# Minibinder edits against a bacterial ABM domain-containing protein

The target was a bacterial ABM domain-containing protein.

Target sequence: MIIILARINVRPEKRRELRLTFQAIVEQLRKERGCLRANFYQAAENENEFLVVEEWATHKDTNDHLASDLITVLIGAGSLMVRPPEIMIHTVNNSKKFGSDYQ

Starting binder: MSPEEEARASAFDYRTLVVLKRRYPKLFEEIKSKFPEIAKVKSAADALKYAPDVNVLLFFARGKLGNKKMDEVVEEAQ

Backbone model:
């Protein structure tokens, strides 16, 4: 399983535009092969700070996503941001749901 | 944002699509194939109705053209 975290800092006057754009991006992400989950979050501590969380089944599906048209959209959306997004790609070798032993 | 401000922003986005189609017809055909909802956008009112989809494809255009060329398109749409 692969997790992608994109940290986004929006220009304050562009916040609404970024939110609308990324709501649409996340909707399209969920339709891609191997996308297990995709969510778009706003930080409670800073209204101009956003996080995209993506969960992918395989490295192949992740690589196909990273070569996709949605990445071109992200590059274009850089005009809304105070700095380039910080994108981290994590390979998950093991996962355990907290509290599953009590159910 | 007020309804009037949203209508003005969407009218501007629609003009931007028109300029983009005229200046970069090959790119516009690529956009149509990748973002089929754009075929439903035939007026400023349609651009308002489909505003999230229009935003995505305008940023796709910016990603393909680069900021300089896209800024020229936006300036003409003013």
């Amino acid at each position: 399983m692969i997790i992608i975290l994109a940290r986004i800092n929006v220009r304050p006057e562009k916040r609404r535009e970024l939110r609308l754009t990324f709501q649409a991006i996340v909707e399209q992400l969920r339709k891609e092969r191997g996308c297990l989950r995709a969510n778009f979050y706003q930080a409670a501590e800073n209204e101009n700070e956003f996080l995209v969380v993506e969960e992918w089944a395989t490295h192949k599906d992740t690589n196909d996503h990273l070569a996709s048209d949605l990445i071109t959209v992200l590059i274009g959306a850089g005009s809304l941001m105070v700095r380039p997004p910080e994108i981290m790609i994590h390979t998950v070798n093991n996962s355990k749901k907290f509290g599953s032993d009590y159910q | 944002m007020s309804p009037e401000e949203e209508a003005r922003a969407s009218a501007f986005d629609y003009r931007t699509l028109v300029v983009l189609k005229r200046r970069y017809p090959k790119l516009f055909e690529e956009i149509k194939s990748k973002f089929p909802e754009i075929a439903k956008v035939k007026s400023a009112a349609d651009a308002l109705k489909y505003a999230p989809d229009v935003n995505v494809l305008l940023f796709f255009a910016r990603g393909k053209l680069g900021n300089k060329k896209m800024d020229e398109v936006v300036e003409e749409a003013q």

Nothing was measured in the lab: the structures were predicted, and every effect was judged from the computed interface.

## Step 1: F60R

F60R brought a large predicted loss against the starting design. Phe60, on binder helix 4, had rested against the target's Asp69, Thr72 and Val73. With arginine there, the binder could not be placed reliably, perhaps because a flexible, charged side chain covered the nonpolar parts of this patch poorly.

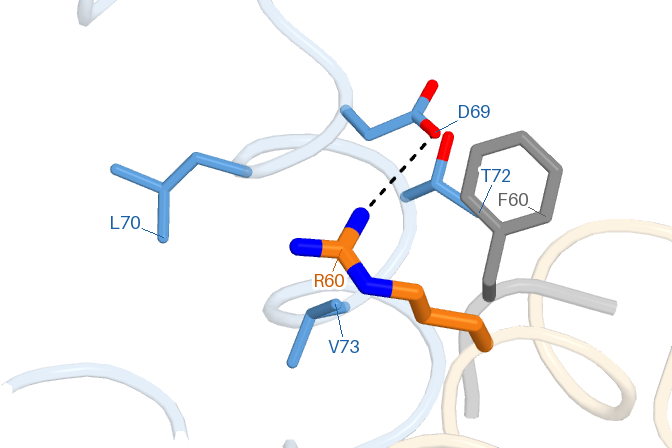
F60R, with the old side chain in gray, the new one in orange, and target residues Asp69, Leu70, Thr72 and Val73 in blue. In every panel, a dashed line is a polar contact in that particular model; the text follows the consensus of the predictions, so the two can differ.

## Step 2: V56M

V56M gave a predicted gain and became the incumbent. On helix 4, Val56 had reached only the target's Val73. Methionine kept that contact and added Ala24, Ile25 and Gln28, suggesting that its longer, flexible, nonpolar chain usefully bridged two helical stretches of the target.

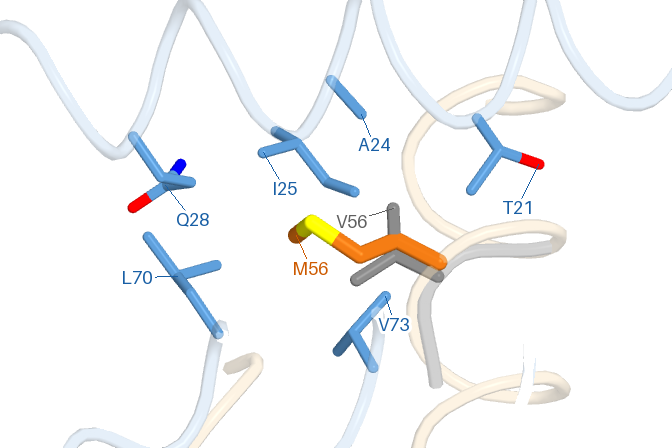
V56M among target residues Ala24, Ile25, Gln28 and Val73.

## Step 3: N55R/M56W

The predicted loss from N55R/M56W was large. Binder Asn55 had only grazed the target's Glu17, Leu20 and Thr21, next to the Met56 bridge. The variant had no dependable modelled placement. Two bulkier neighbours may have crowded the interface, but their effects could not be separated.

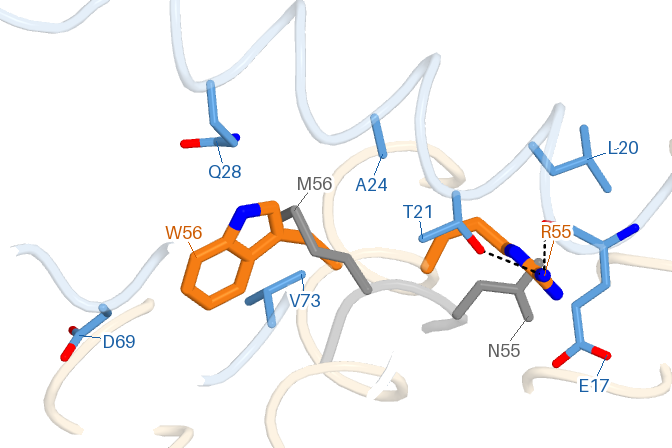
N55R/M56W near target residues Glu17, Leu20, Thr21, Ala24, Gln28 and Val73.

## Step 4: F59Y/F60N

Combining F59Y with F60N caused a large predicted loss. On helix 4, Phe59 had contacted the target's Glu17, Thr21, Gly76, Ala77 and Leu80; tyrosine hydrogen-bonded to Glu17 and traded Thr21 for Val73. Binder Asn60 hydrogen-bonded to the side chain and backbone of target Asp69 while still touching Thr72 and Val73. The added polar contacts plausibly failed to make up for the missing Phe60 ring, although neither edit was isolated.

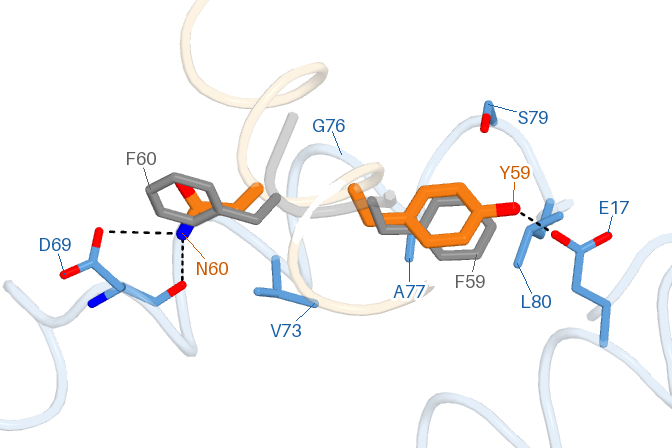
F59Y/F60N with target residues Glu17, Asp69, Val73, Gly76, Ala77 and Leu80.

## Step 5: F60L

F60L produced a large predicted loss. Leucine touched the same three target residues as phenylalanine. Elsewhere, binder Lys64 left target Thr72 for a salt bridge with Asp69, and binder Asn55 gained a hydrogen bond to target Thr21. Being nonpolar was apparently not enough at position 60, where a broad, flat ring may have fitted more closely.

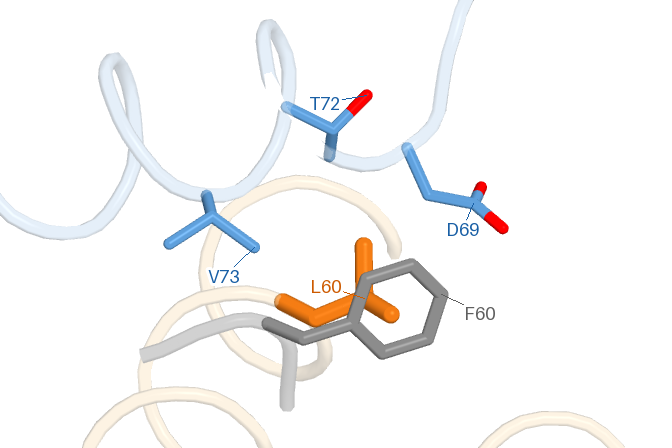
F60L beside target residues Asp69, Thr72 and Val73.

## Step 6: G63T

A predicted loss followed G63T. Gly63, on helix 4, had lightly brushed the target's Thr72, Ile75 and Gly76, and threonine made no firmer contact. The flanking binder residues Arg62 and Lys64 came away from target Gly76 and Thr72, while helix 1 gained contacts with target Arg16 and Arg19. The branched side chain may have nudged this end of helix 4 outward.

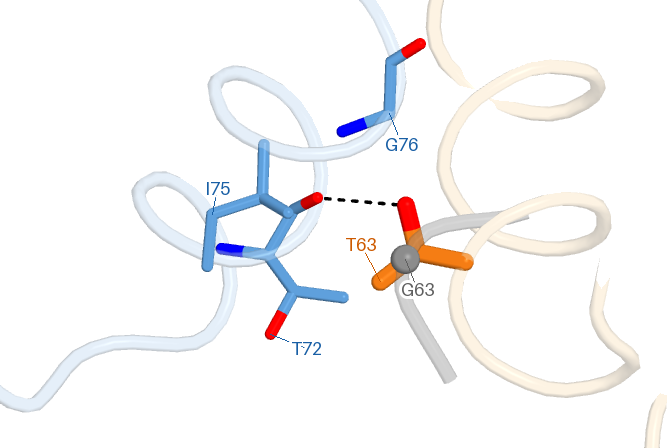
G63T facing target residues Thr72, Ile75 and Gly76.

## Step 7: R62H

R62H led to a large predicted loss. Both arginine and histidine lay against target Gly76 from this helix 4 position, so the contacts did not explain the result. Arginine's reach or positive charge may have mattered.

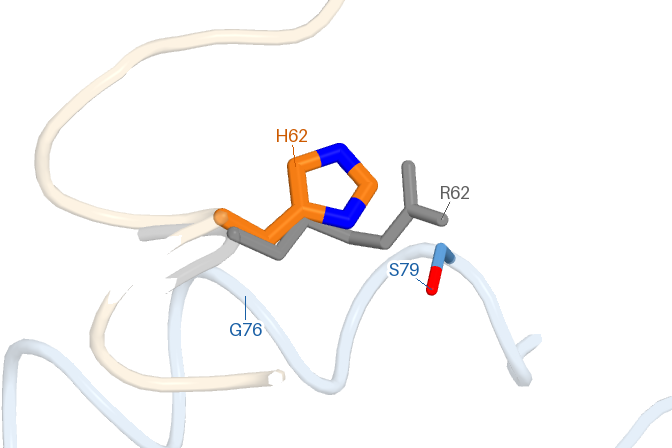
R62H next to target residues Gly76 and Ser79.

## Step 8: F60Y/G63Y

With F60Y/G63Y, the design took a large predicted loss. Binder Phe60 and Gly63 had both faced target Thr72, and the variant yielded no trustworthy model of the complex. An extra hydroxyl and a whole new ring may have overfilled that area, though either edit could have been responsible.

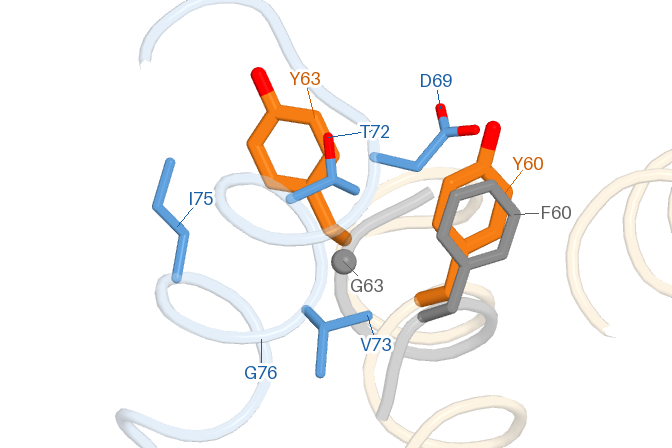
F60Y/G63Y with target residues Asp69, Thr72, Val73, Ile75 and Gly76.

## Step 9: P52T/F60K

P52T/F60K resulted in a large predicted loss. Pro52, on helix 4, had only skimmed the target's Leu20 and Ala24, and the variant's placement was too uncertain to assign contacts. The resemblance to F60R pointed to replacing the ring with a charged chain as a likely cause, without excluding a cost from P52T.

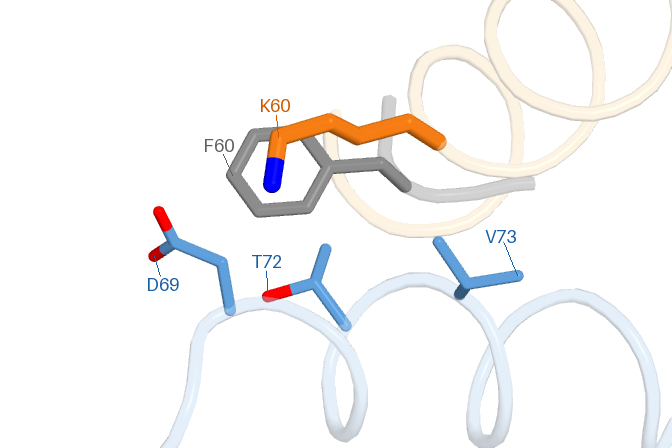
F60K near target residues Asp69, Thr72 and Val73.

## Step 10: S10A/F59Y

S10A/F59Y delivered a predicted gain, and both edits joined V56M in the incumbent. Position 10, on binder helix 1, had no consistent target contact before or after. Binder Tyr59 kept the target's Thr21, Gly76, Ala77 and Leu80 but left Glu17, while binder Ala51 settled against target Leu20. Neither edit could be credited alone, but tyrosine's acceptance here made F60N the likelier problem in step 4.

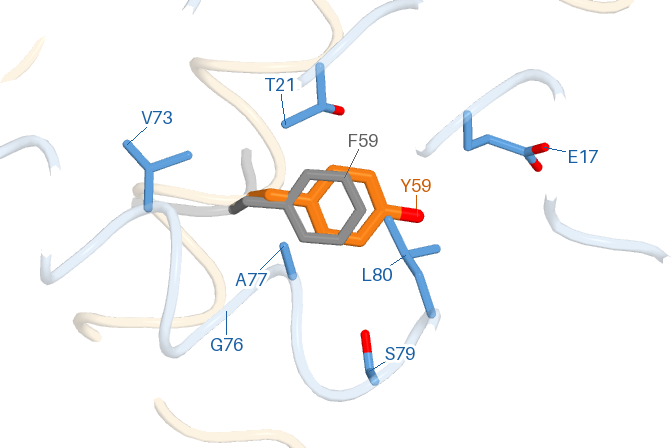
F59Y among target residues Glu17, Thr21, Gly76, Ala77 and Leu80.

## Step 11: A51M

For A51M, the predicted loss was large. Ala51, on helix 4, had sat against target Leu20, whereas methionine found no lasting partner. Binder Pro52 and Asn55 also lost Leu20, and Pro52 lost target Gln23. A small side chain probably allowed this part of the helix to approach closely.

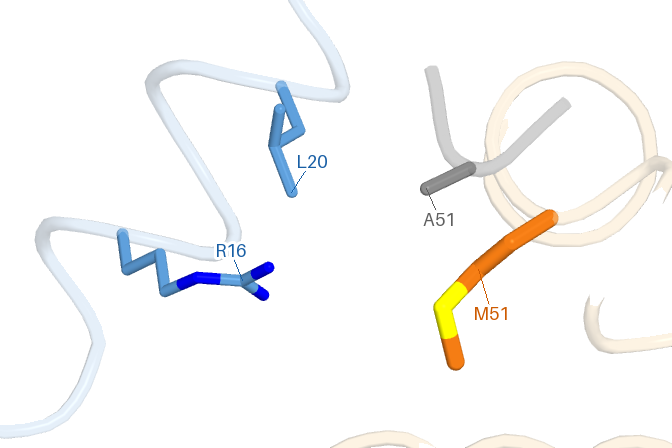
A51M beside target residues Arg16 and Leu20.

## Step 12: P52T/D53W

P52T/D53W came out as a predicted loss. In the incumbent, Pro52 contacted the target's Leu20, Gln23 and Ala24; threonine retained only Ala24. Binder Asp53 had hardly met Ala24, and tryptophan reached target Gln28 instead. Binder Ala51 also lost Leu20, and binder Met1 and Glu6 lost target Arg16. The new ring contact seemingly did not repay these wider losses.

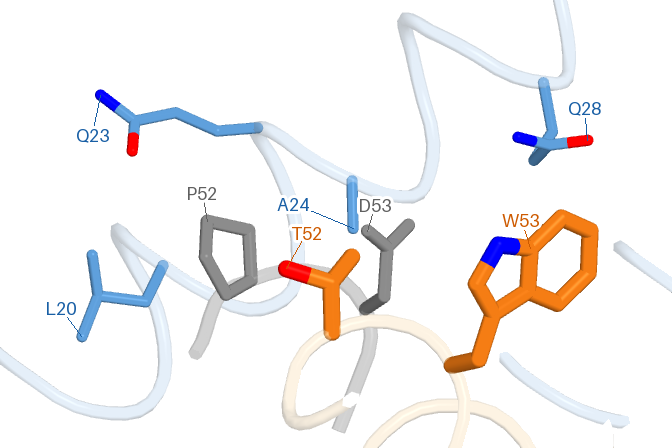
P52T/D53W with target residues Leu20, Gln23, Ala24 and Gln28.

## Step 13: Y59Q

Y59Q produced a large predicted gain and was carried into the incumbent. Glutamine touched the same target residues as tyrosine: Thr21, Gly76, Ala77 and Leu80. The new contacts lay nearby, where binder Asn55 formed a backbone hydrogen bond with target Thr21 and binder Arg62 hydrogen-bonded to target Ser79. A slimmer, more flexible side chain may have let helix 4 seat better than either aromatic ring had.

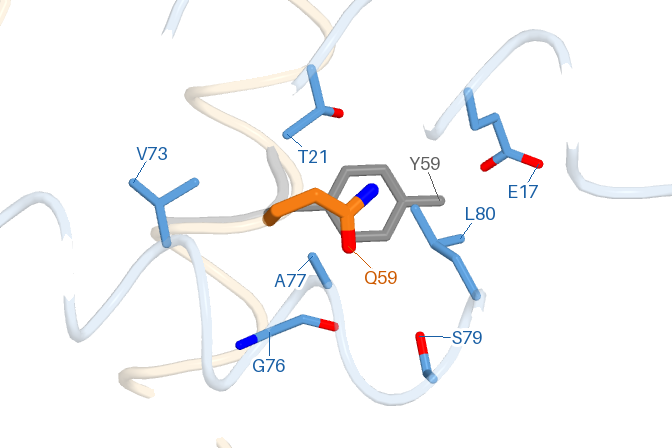
Y59Q among target residues Thr21, Gly76, Ala77, Ser79 and Leu80.

## Step 14: D13E/P52F

The pair D13E/P52F gave a predicted loss. On binder helix 1, Glu13 preserved the aspartate's salt bridge with target Arg16, and binder Phe52 kept the proline's contacts with target Leu20, Gln23 and Ala24. These unchanged partners left the loss unexplained.

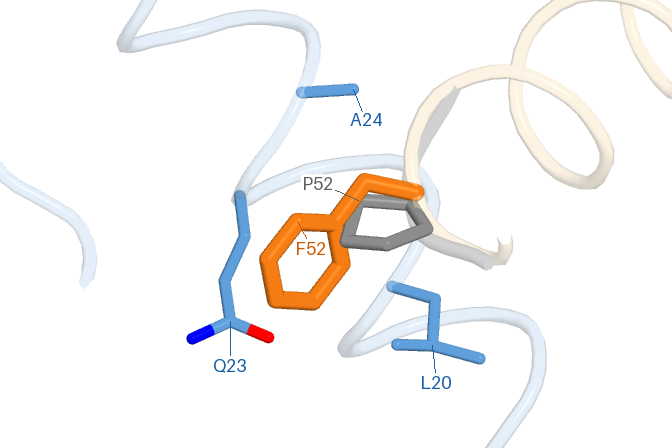
P52F facing target residues Leu20, Gln23 and Ala24.

## Step 15: P52V/M56Y

A large predicted loss accompanied P52V/M56Y. Binder Val52 held the target's Gln23 and Ala24 but not Leu20, while binder Tyr56 held Ala24, Ile25 and Val73 but not Gln28. The backbone hydrogen bond between binder Asn55 and target Thr21 also disappeared. A rigid ring may have fitted less well than methionine, though removing proline could also have contributed.

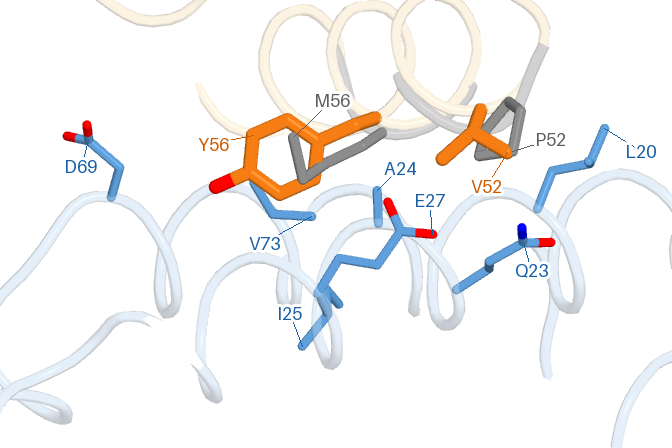
P52V/M56Y near target residues Leu20, Gln23, Ala24, Ile25 and Val73.

## Step 16: N55M

N55M left the prediction essentially unchanged, and the incumbent stayed. Methionine lay against the target's Glu17, Leu20 and Thr21, replacing the Thr21 hydrogen bond with broader packing. Meanwhile, binder Gln59 lost target Leu80 and binder Arg62 lost its bond to target Ser79, so the changes may have cancelled out.

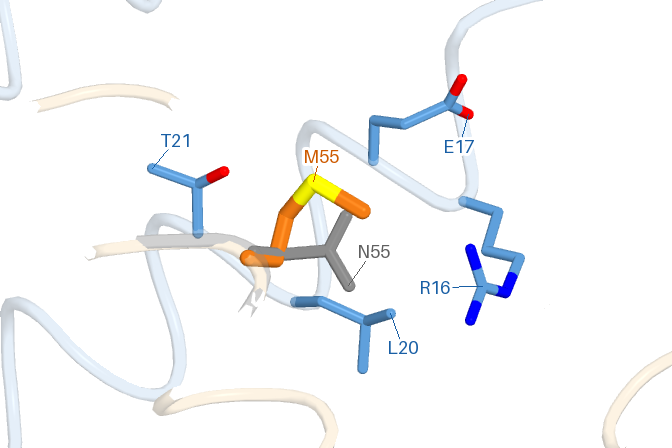
N55M with target residues Arg16, Glu17, Leu20 and Thr21.

## Final design: S10A/V56M/F59Q

The best design came from step 13. It showed a large predicted gain over the start and a confidently modelled interface.

Final binder: MSPEEEARAAAFDYRTLVVLKRRYPKLFEEIKSKFPEIAKVKSAADALKYAPDVNMLLQFARGKLGNKKMDEVVEEAQ

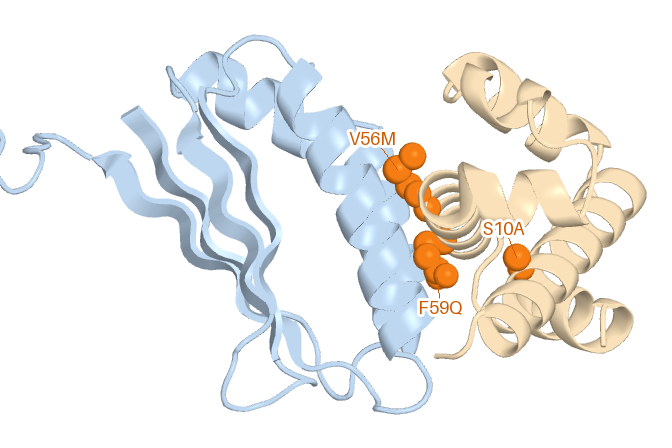
The final complex, with the target in pale blue, the binder in pale orange, and the S10A/V56M/F59Q side chains as orange spheres.

## What the predictions favored

Binder helix 4 carried most of the interface. The predictions favored phenylalanine at 60 against the target's Asp69, Thr72 and Val73, flexible methionine at 56 spanning target Ile25 and Val73, and glutamine over an aromatic ring at 59, between target Thr21 and Leu80. Arginine was preferred to histidine at 62, beside target Gly76 and Ser79. Near target Leu20, compact binder residues Ala51 and Pro52 fared best, although proline was only ever replaced alongside another edit. Position 55 accepted asparagine or methionine.

Modelled salt bridges joined binder Glu6 to target Arg16 and Arg19, binder Asp13 to target Arg16, and binder Lys34 to target Asp69, but their individual value was not tested.

The predictions argued against replacing binder Phe60, even with leucine, and against enlarging Ala51 or Gly63. Aromatic rings at 56 also fared poorly, though they appeared only in paired edits.